# Fitting a Minibinder to a Heme-Binding Protein

The surface covered by the binder on our target, a heme-binding protein, was a patch of helices and loops. It offered several leucines and a phenylalanine, mixed with polar side chains and accessible backbone.

The target sequence: MSTTAVTPLTTQDAEALVTAAHHAAEAAGVTVSVTVLDAGGHLLAFRRDDRAVLISGETSTRKAYTALQLNAPTADLVDAVQPGGLFHTLPTALDRPLLFLAGGVPVHREGRLIGAIGVGGGAPDQDHGFASAAVRALA

The starting minibinder, 74 residues long: SEAERRRIERDVANARRPAREAAELYKRVTDPELRKKLRQGIELVRRLAAVASPAWPFVAGELQEMMAELRREL

Predicted starting complex, target first:
Amino acid sequence: MSTTAVTPLTTQDAEALVTAAHHAAEAAGVTVSVTVLDAGGHLLAFRRDDRAVLISGETSTRKAYTALQLNAPTADLVDAVQPGGLFHTLPTALDRPLLFLAGGVPVHREGRLIGAIGVGGGAPDQDHGFASAAVRALA
Amino acid sequence: SEAERRRIERDVANARRPAREAAELYKRVTDPELRKKLRQGIELVRRLAAVASPAWPFVAGELQEMMAELRREL
């Protein structure tokens, strides 16, 4: 592990991520909530479209948290946590519940995990696409 | 602190060991479902080790138990 600090995810970064994810969702005609967490799991930014289903606020946050804690897109982990999967016990392993639905994506800078984004409100594969597009736009 | 940084570095190095052992066992396994589980375990252990994730004990433990069972059968 390097002793040189990587620039943490800033409020400006978080606002850019939120804007990019909502822009991608709007282009697809989908209303969403978007959550951005820093490396410590603390909220940096959140925005819910006026007509997004209300549960999407919570699901976007849990997806971001799950991507952060597992350092992986939540889309990549769905199969492993199914019954019969190697990690079927993982969803309830931590004190805070994990949500293994697509739409959570970690944010890296210079190979280091600096935060995560979560999108809720669309179909899981759409939410993943919106989150991924936002991360690509930030880079 | 310097002591905490060194502890983290040792923990990361130790945390990657189950993935290395699973990669060696993967070379000897032919069952497609077992190979898929080993690949999933290797990748996730590596990701968790990189960030000292609190999920590491659960993921590594499941992989280590699977490896122990496979070694008895090989």

Every structure and binding outcome described here was computed, and none was measured.

The binder's second helix lay across the target's Leu70, Asn71, Leu77 and Phe87, while its third helix met the target's Phe87, Leu90 and Leu94. Each mutant was made from the best design so far, which we called the incumbent.

## 1. Val59Tyr

We began in the binder's third helix, where Val59 rested against the target's Phe87 and Leu90. Val59Tyr was predicted to underperform the incumbent by a wide margin. No reliable bound arrangement emerged, perhaps because the aromatic ring needed more room than the site offered.

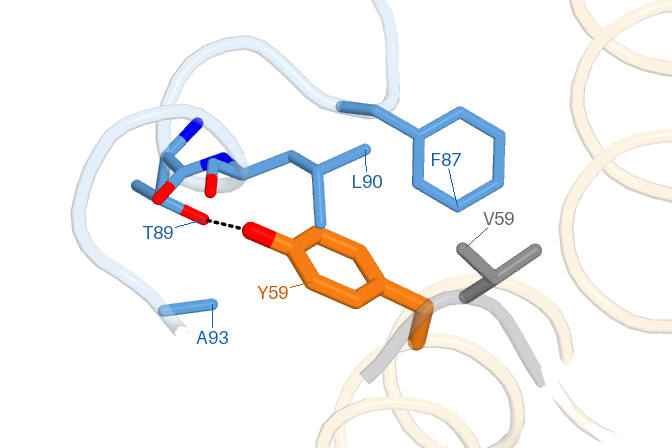
Val59Tyr is shown with the old side chain in gray, the new one in orange, and target residues Phe87, Thr89, Leu90 and Ala93 in blue. Each close-up shows one of several predicted models, with close polar atoms joined by dashes; a bond that most other predictions lack is treated as absent in the text.

## 2. Leu48Met

In the binder's second helix, Leu48 leaned on the target's Leu70. Checked in silico, Leu48Met looked like a downgrade. Methionine still reached that leucine, and the binder gained contacts elsewhere, but its Gln40 left the target's Ala80. A longer, more flexible chain may have fitted less neatly.

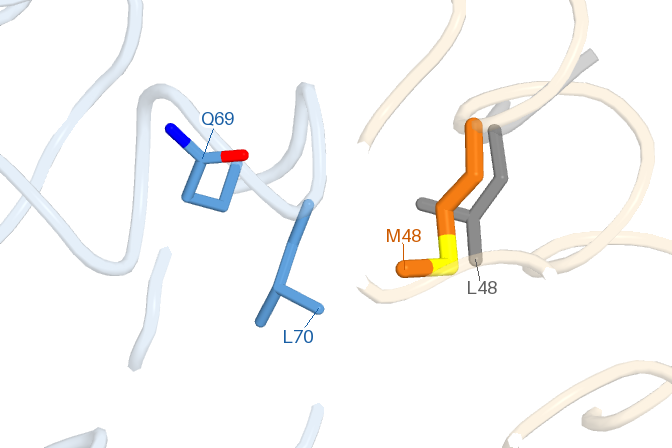
Leu48Met is shown beside target residues Gln69 and Leu70.

## 3. Leu44Met/Phe58Trp

The binder's Leu44 touched the target's Leu77 and Phe87, while Phe58 covered the target's Ala93 and Leu94. In the modelling, Leu44Met/Phe58Trp behaved as a compromised binder. It could not be placed with confidence, although both positions stayed hydrophobic, and either mutation could have been responsible.

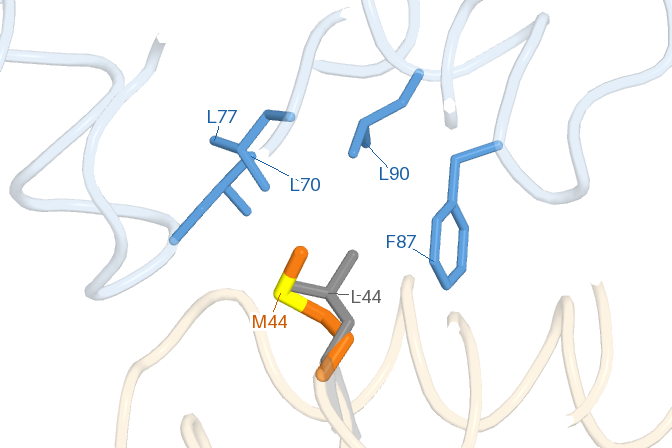
Leu44Met is shown among target residues Leu70, Leu77, Phe87 and Leu90.

## 4. Arg47Gln

Arg47, on the binder's second helix, lay against the target's Asn71 and Ala72. Its backbone hydrogen-bonded to that asparagine, and its side chain to the asparagine's backbone. The predicted standing of Arg47Gln was far below the incumbent's. No convincing complex formed; glutamine can donate hydrogen bonds, but perhaps lacked the necessary reach or charge.

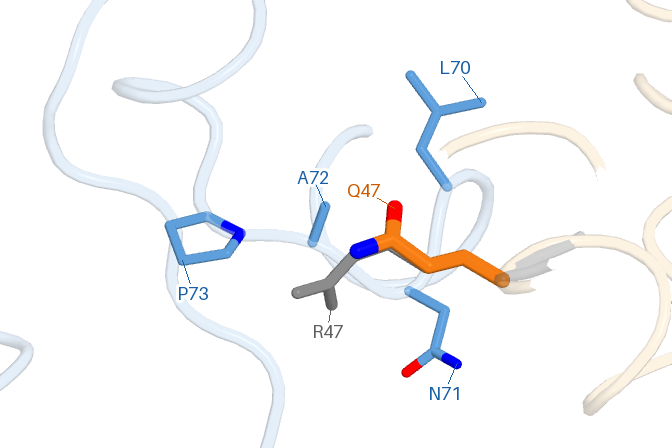
Arg47Gln appears with target residues Leu70, Asn71, Ala72 and Pro73.

## 5. Leu48Val

Leu48Val shortened the binder side chain that met the target's Leu70. By computation it looked like a major upgrade, and it became the incumbent.

Valine kept the contact. Farther along the helix, the binder's Lys36 gained a salt bridge and its Gln40 a hydrogen bond, both with the target's Asp79. The compact side chain plausibly let the helix settle within reach of that aspartate.

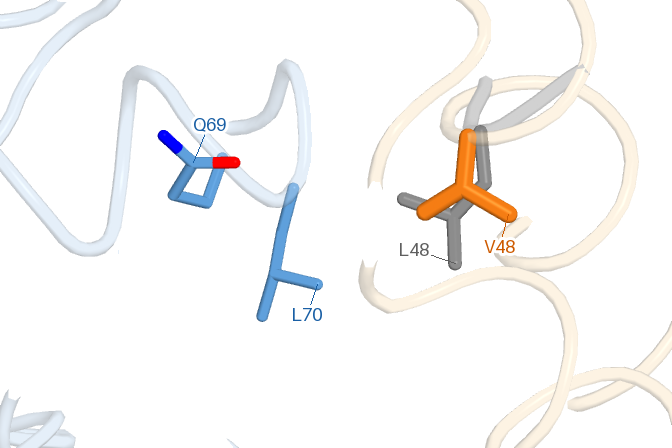
Leu48Val appears with target residues Gln69 and Leu70.

## 6. Val59Leu

Val59Leu added a carbon where the binder's valine met the target's Phe87 and Leu90. This mutant was predicted to behave as a severely compromised binder. Leucine kept both partners, but the binder's Phe58 shifted its contacts, and its Lys37 and Gln40 lost their packing against the target's Leu86 and Ala80. As with tyrosine, extra bulk probably disturbed the fit.

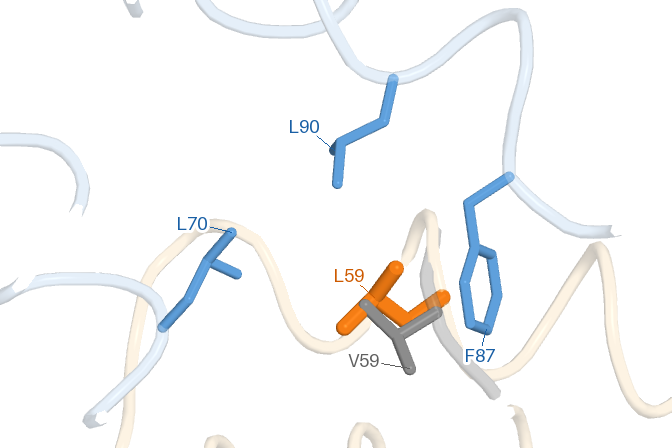
Val59Leu is drawn with target residues Leu70, Phe87 and Leu90.

## 7. Leu44Glu/Arg47Asp

Leu44Glu/Arg47Asp put acids in place of the leucine touching the target's Leu77 and Phe87 and the arginine bonded to its Asn71. In the predictions, it greatly underperformed the incumbent, with no dependable placement. Burying a charge and losing the arginine were both plausible causes.

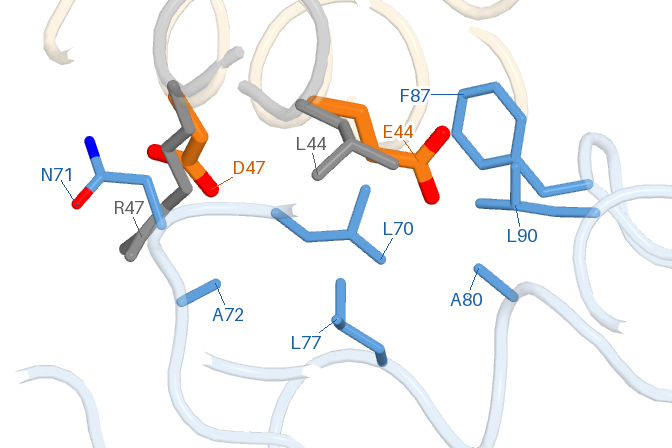
Leu44Glu/Arg47Asp is overlaid on the earlier design's pose, near target residues including Asn71, Leu77 and Phe87.

## 8. Leu44Gln/Phe58Leu

Leu44Gln/Phe58Leu made the binder's contact with the target's Leu77 and Phe87 polar, and removed the ring over the target's Ala93 and Leu94. In silico, this looked like a steep downgrade. The binding geometry was uncertain; lost hydrophobic packing at either position might have explained it.

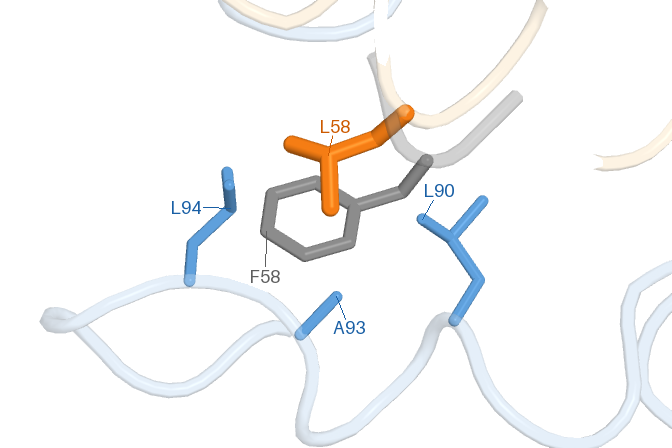
Phe58Leu is overlaid on the earlier design's pose, with target residues Leu90, Ala93 and Leu94.

## 9. Phe58Arg

Phe58Arg exchanged that same third-helix ring, over the target's Ala93 and Leu94, for a long, charged side chain. The mutant behaved as an improved binder in the modelling and took over as incumbent.

Arginine hydrogen-bonded to the backbone of the target's Thr89 and lay along its Leu90 and Ala93, while the binder's Pro54 picked up the target's Leu94. This site seemed to suit a side chain that could both pack and donate a hydrogen bond.

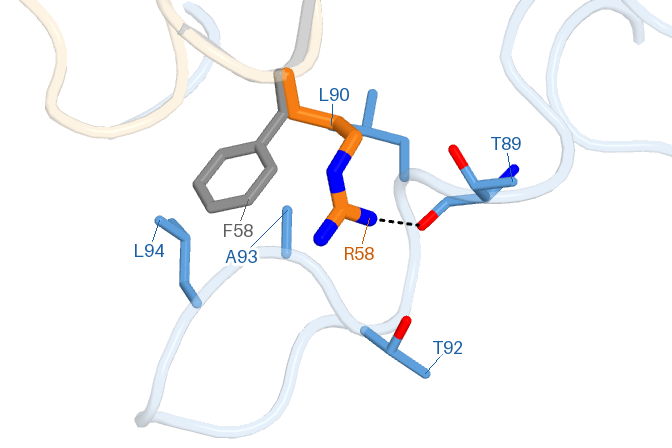
Phe58Arg is shown with target residues Thr89, Leu90, Thr92, Ala93 and Leu94.

## 10. Leu44Asp

Leu44Asp changed only the binder leucine that sat against the target's Leu77 and Phe87. Its computed standing fell far short of the incumbent's, and no credible complex appeared. A short carboxylate would probably have had to shed water here without receiving a polar partner in return.

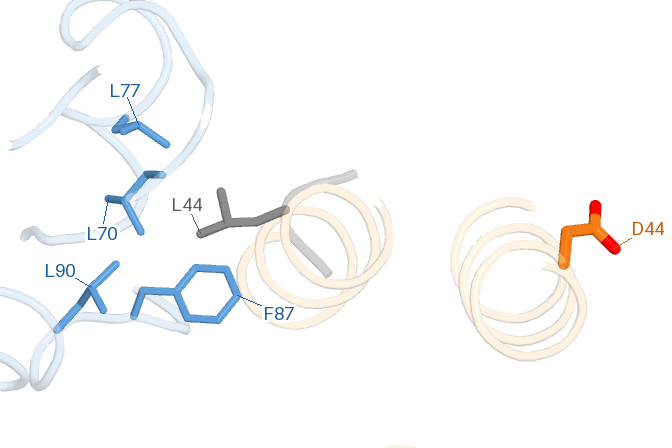
Leu44Asp is laid onto the earlier design's pose, among target residues Leu70, Leu77, Phe87 and Leu90.

## 11. Gln40Lys

Gln40, in the binder's second helix, hydrogen-bonded to the target's Asp79 and touched its Ala80. Checked computationally, Gln40Lys looked like a downgrade. Lysine did not pair with the aspartate and only grazed the target's Phe87, while the binder's Lys36 lost its salt bridge. Repulsion among neighbouring lysines may have contributed.

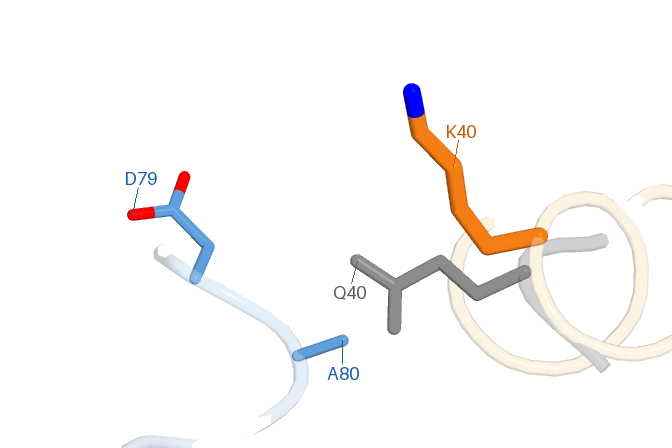
Gln40Lys is shown beside target residues Asp79 and Ala80.

## 12. Arg47Met

Arg47Met placed a long, uncharged side chain where arginine had engaged the target's Asn71 and Ala72. It was modelled as a badly compromised binder, without a trustworthy bound structure. A flexible hydrophobic chain apparently could not replace arginine's hydrogen-bonding tip.

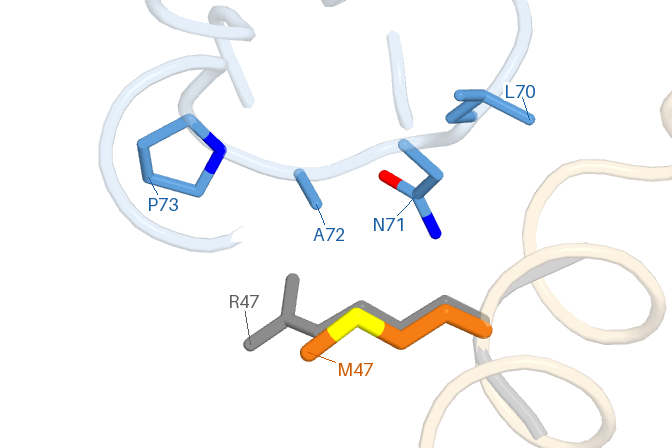
Arg47Met is laid onto the earlier design's pose, beside target residues Leu70, Asn71, Ala72 and Pro73.

## 13. Arg47Val

Arg47Val offered a short, branched side chain in place of the arginine bonded to the target's Asn71. It was predicted to trail the incumbent heavily. Its placement was unresolved, consistent with the loss of a side-chain bond to the target's backbone.

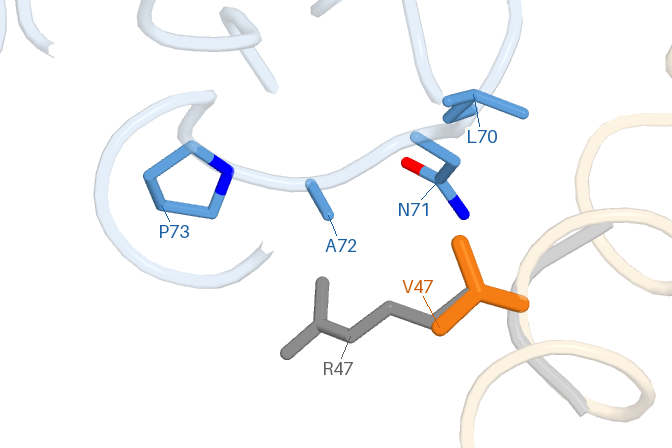
Arg47Val is overlaid on the earlier design's pose, with target residues Leu70, Asn71, Ala72 and Pro73.

## 14. Val48Ala

Val48Ala trimmed the binder's contact with the target's Leu70 to a methyl group. In silico it looked like a large downgrade, and no reliable complex was found. The series suggested a size optimum, with leucine and methionine too long and alanine too small.

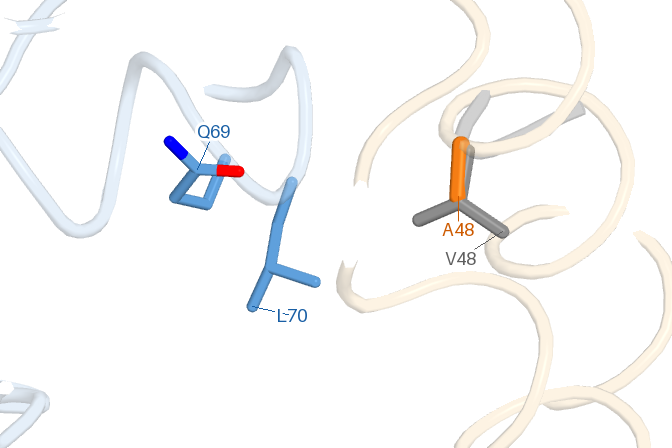
Val48Ala is drawn with target residues Gln69 and Leu70.

## 15. Gly41Tyr/Ala55Thr

The binder's Gly41, in the second helix, brushed the target's Leu86 and Phe87; its Ala55, in the third, lightly touched the target's Leu70, Leu90 and Leu94. Gly41Tyr/Ala55Thr behaved as a much poorer binder in the predictions and found no convincing seat. Either small residue might have been allowing a close approach.

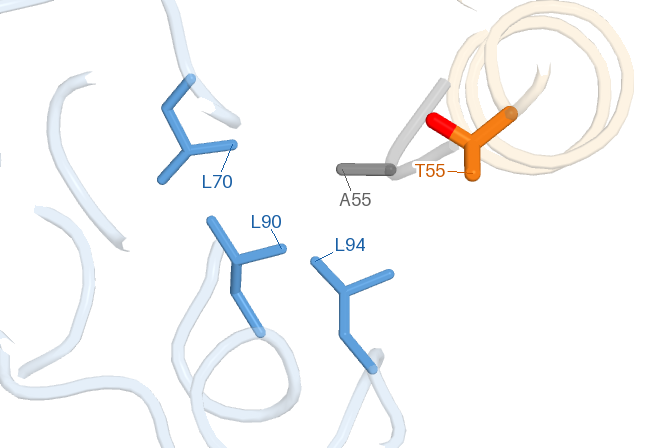
Ala55Thr is laid onto the earlier design's pose, among target residues Leu70, Leu90 and Leu94.

## 16. Ala55Trp

Ala55Trp enlarged only the alanine that skimmed those target leucines. Against the incumbent, its predicted standing was far lower. Tryptophan reached the target's Gln69 and Leu70, but the binder's Pro54 lost its packing and its Gln40 lost the bond to the target's Asp79. The ring probably levered its neighbours out of position.

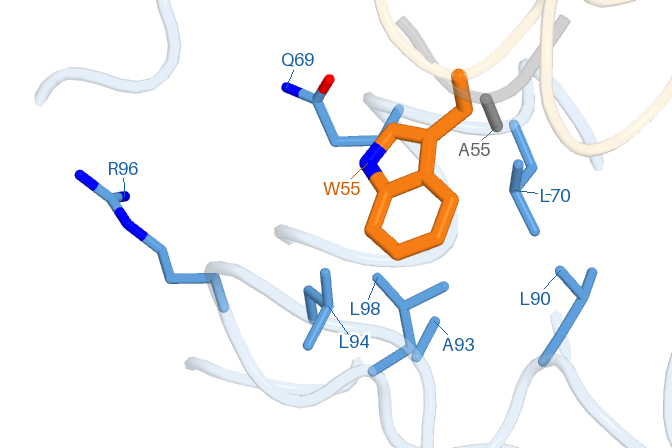
Ala55Trp appears with target residues including Gln69, Leu70, Leu90 and Leu94.

## 17. Leu44Pro

Leu44Pro put proline into the binder's second helix, where leucine met the target's Leu77 and Phe87. By computation it looked like a severe downgrade, with no dependable binding geometry. Proline lacks the backbone hydrogen a helix uses, so it likely distorted the helix as well as removing leucine's packing.

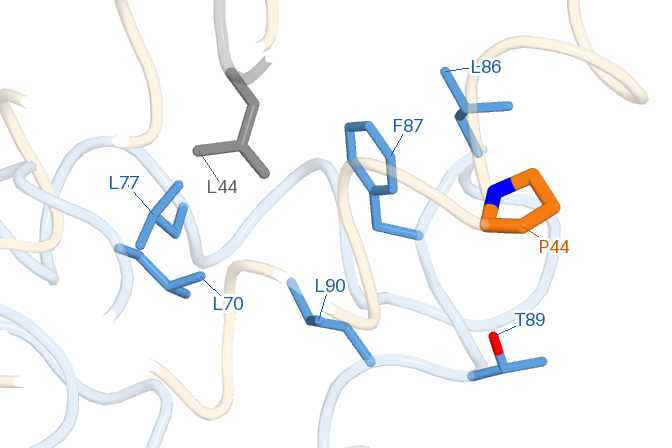
Leu44Pro is overlaid on the earlier design's pose, near target residues including Leu70, Leu77, Phe87 and Leu90.

## 18. Arg58His/Glu62Asp

On the binder's third helix, Arg58 and Glu62 both hydrogen-bonded to the target's Thr89; the arginine also touched the target's Leu90 and Ala93, and the glutamate its Phe87. Arg58His/Glu62Asp was predicted to behave as an improved binder and became the incumbent.

Histidine bonded to the target's Thr89 and nestled against it, Leu90 and Ala93. Aspartate kept the phenylalanine contact without the threonine bond, and the binder's Pro54 left the target's Leu94. The shorter pair may have fitted more snugly, but neither mutation could be credited alone.

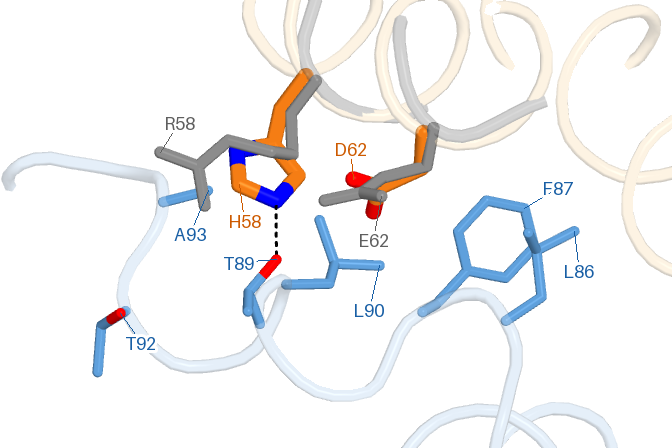
Arg58His/Glu62Asp is shown with target residues including Phe87, Thr89, Leu90 and Ala93.

## What this target wanted

That mutant was the best design overall. It carried Leu48Val/Phe58His/Glu62Asp and was predicted to bind far better than the start, with a confidently modelled interface.

The final sequence: SEAERRRIERDVANARRPAREAAELYKRVTDPELRKKLRQGIELVRRVAAVASPAWPHVAGDLQEMMAELRREL

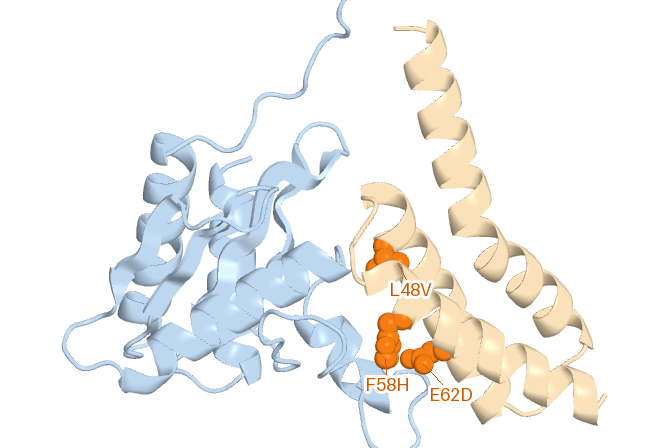
The whole final complex shows the target in pale blue, the binder in pale orange, and side chains that differ from the start as orange spheres.

The predictions favored a closely fitted hydrophobic centre: the binder's Leu44 on the target's Leu77 and Phe87, Val48 on the target's Leu70, and Val59 on the target's Phe87 and Leu90, with a small alanine at binder position 55.

Around that centre, they favored polar anchors: the binder's Arg47 at the target's Asn71, and its Lys36 and Gln40 at the target's Asp79. At binder position 58 they preferred a side chain that both packed and hydrogen-bonded to the target's Thr89, with histidine doing best alongside the binder's Asp62.

On the binder, the predictions argued against extra bulk at 55 or 59, aspartate or proline at 44, lysine at 40, longer or shorter replacements for Val48, and every replacement tried for Arg47.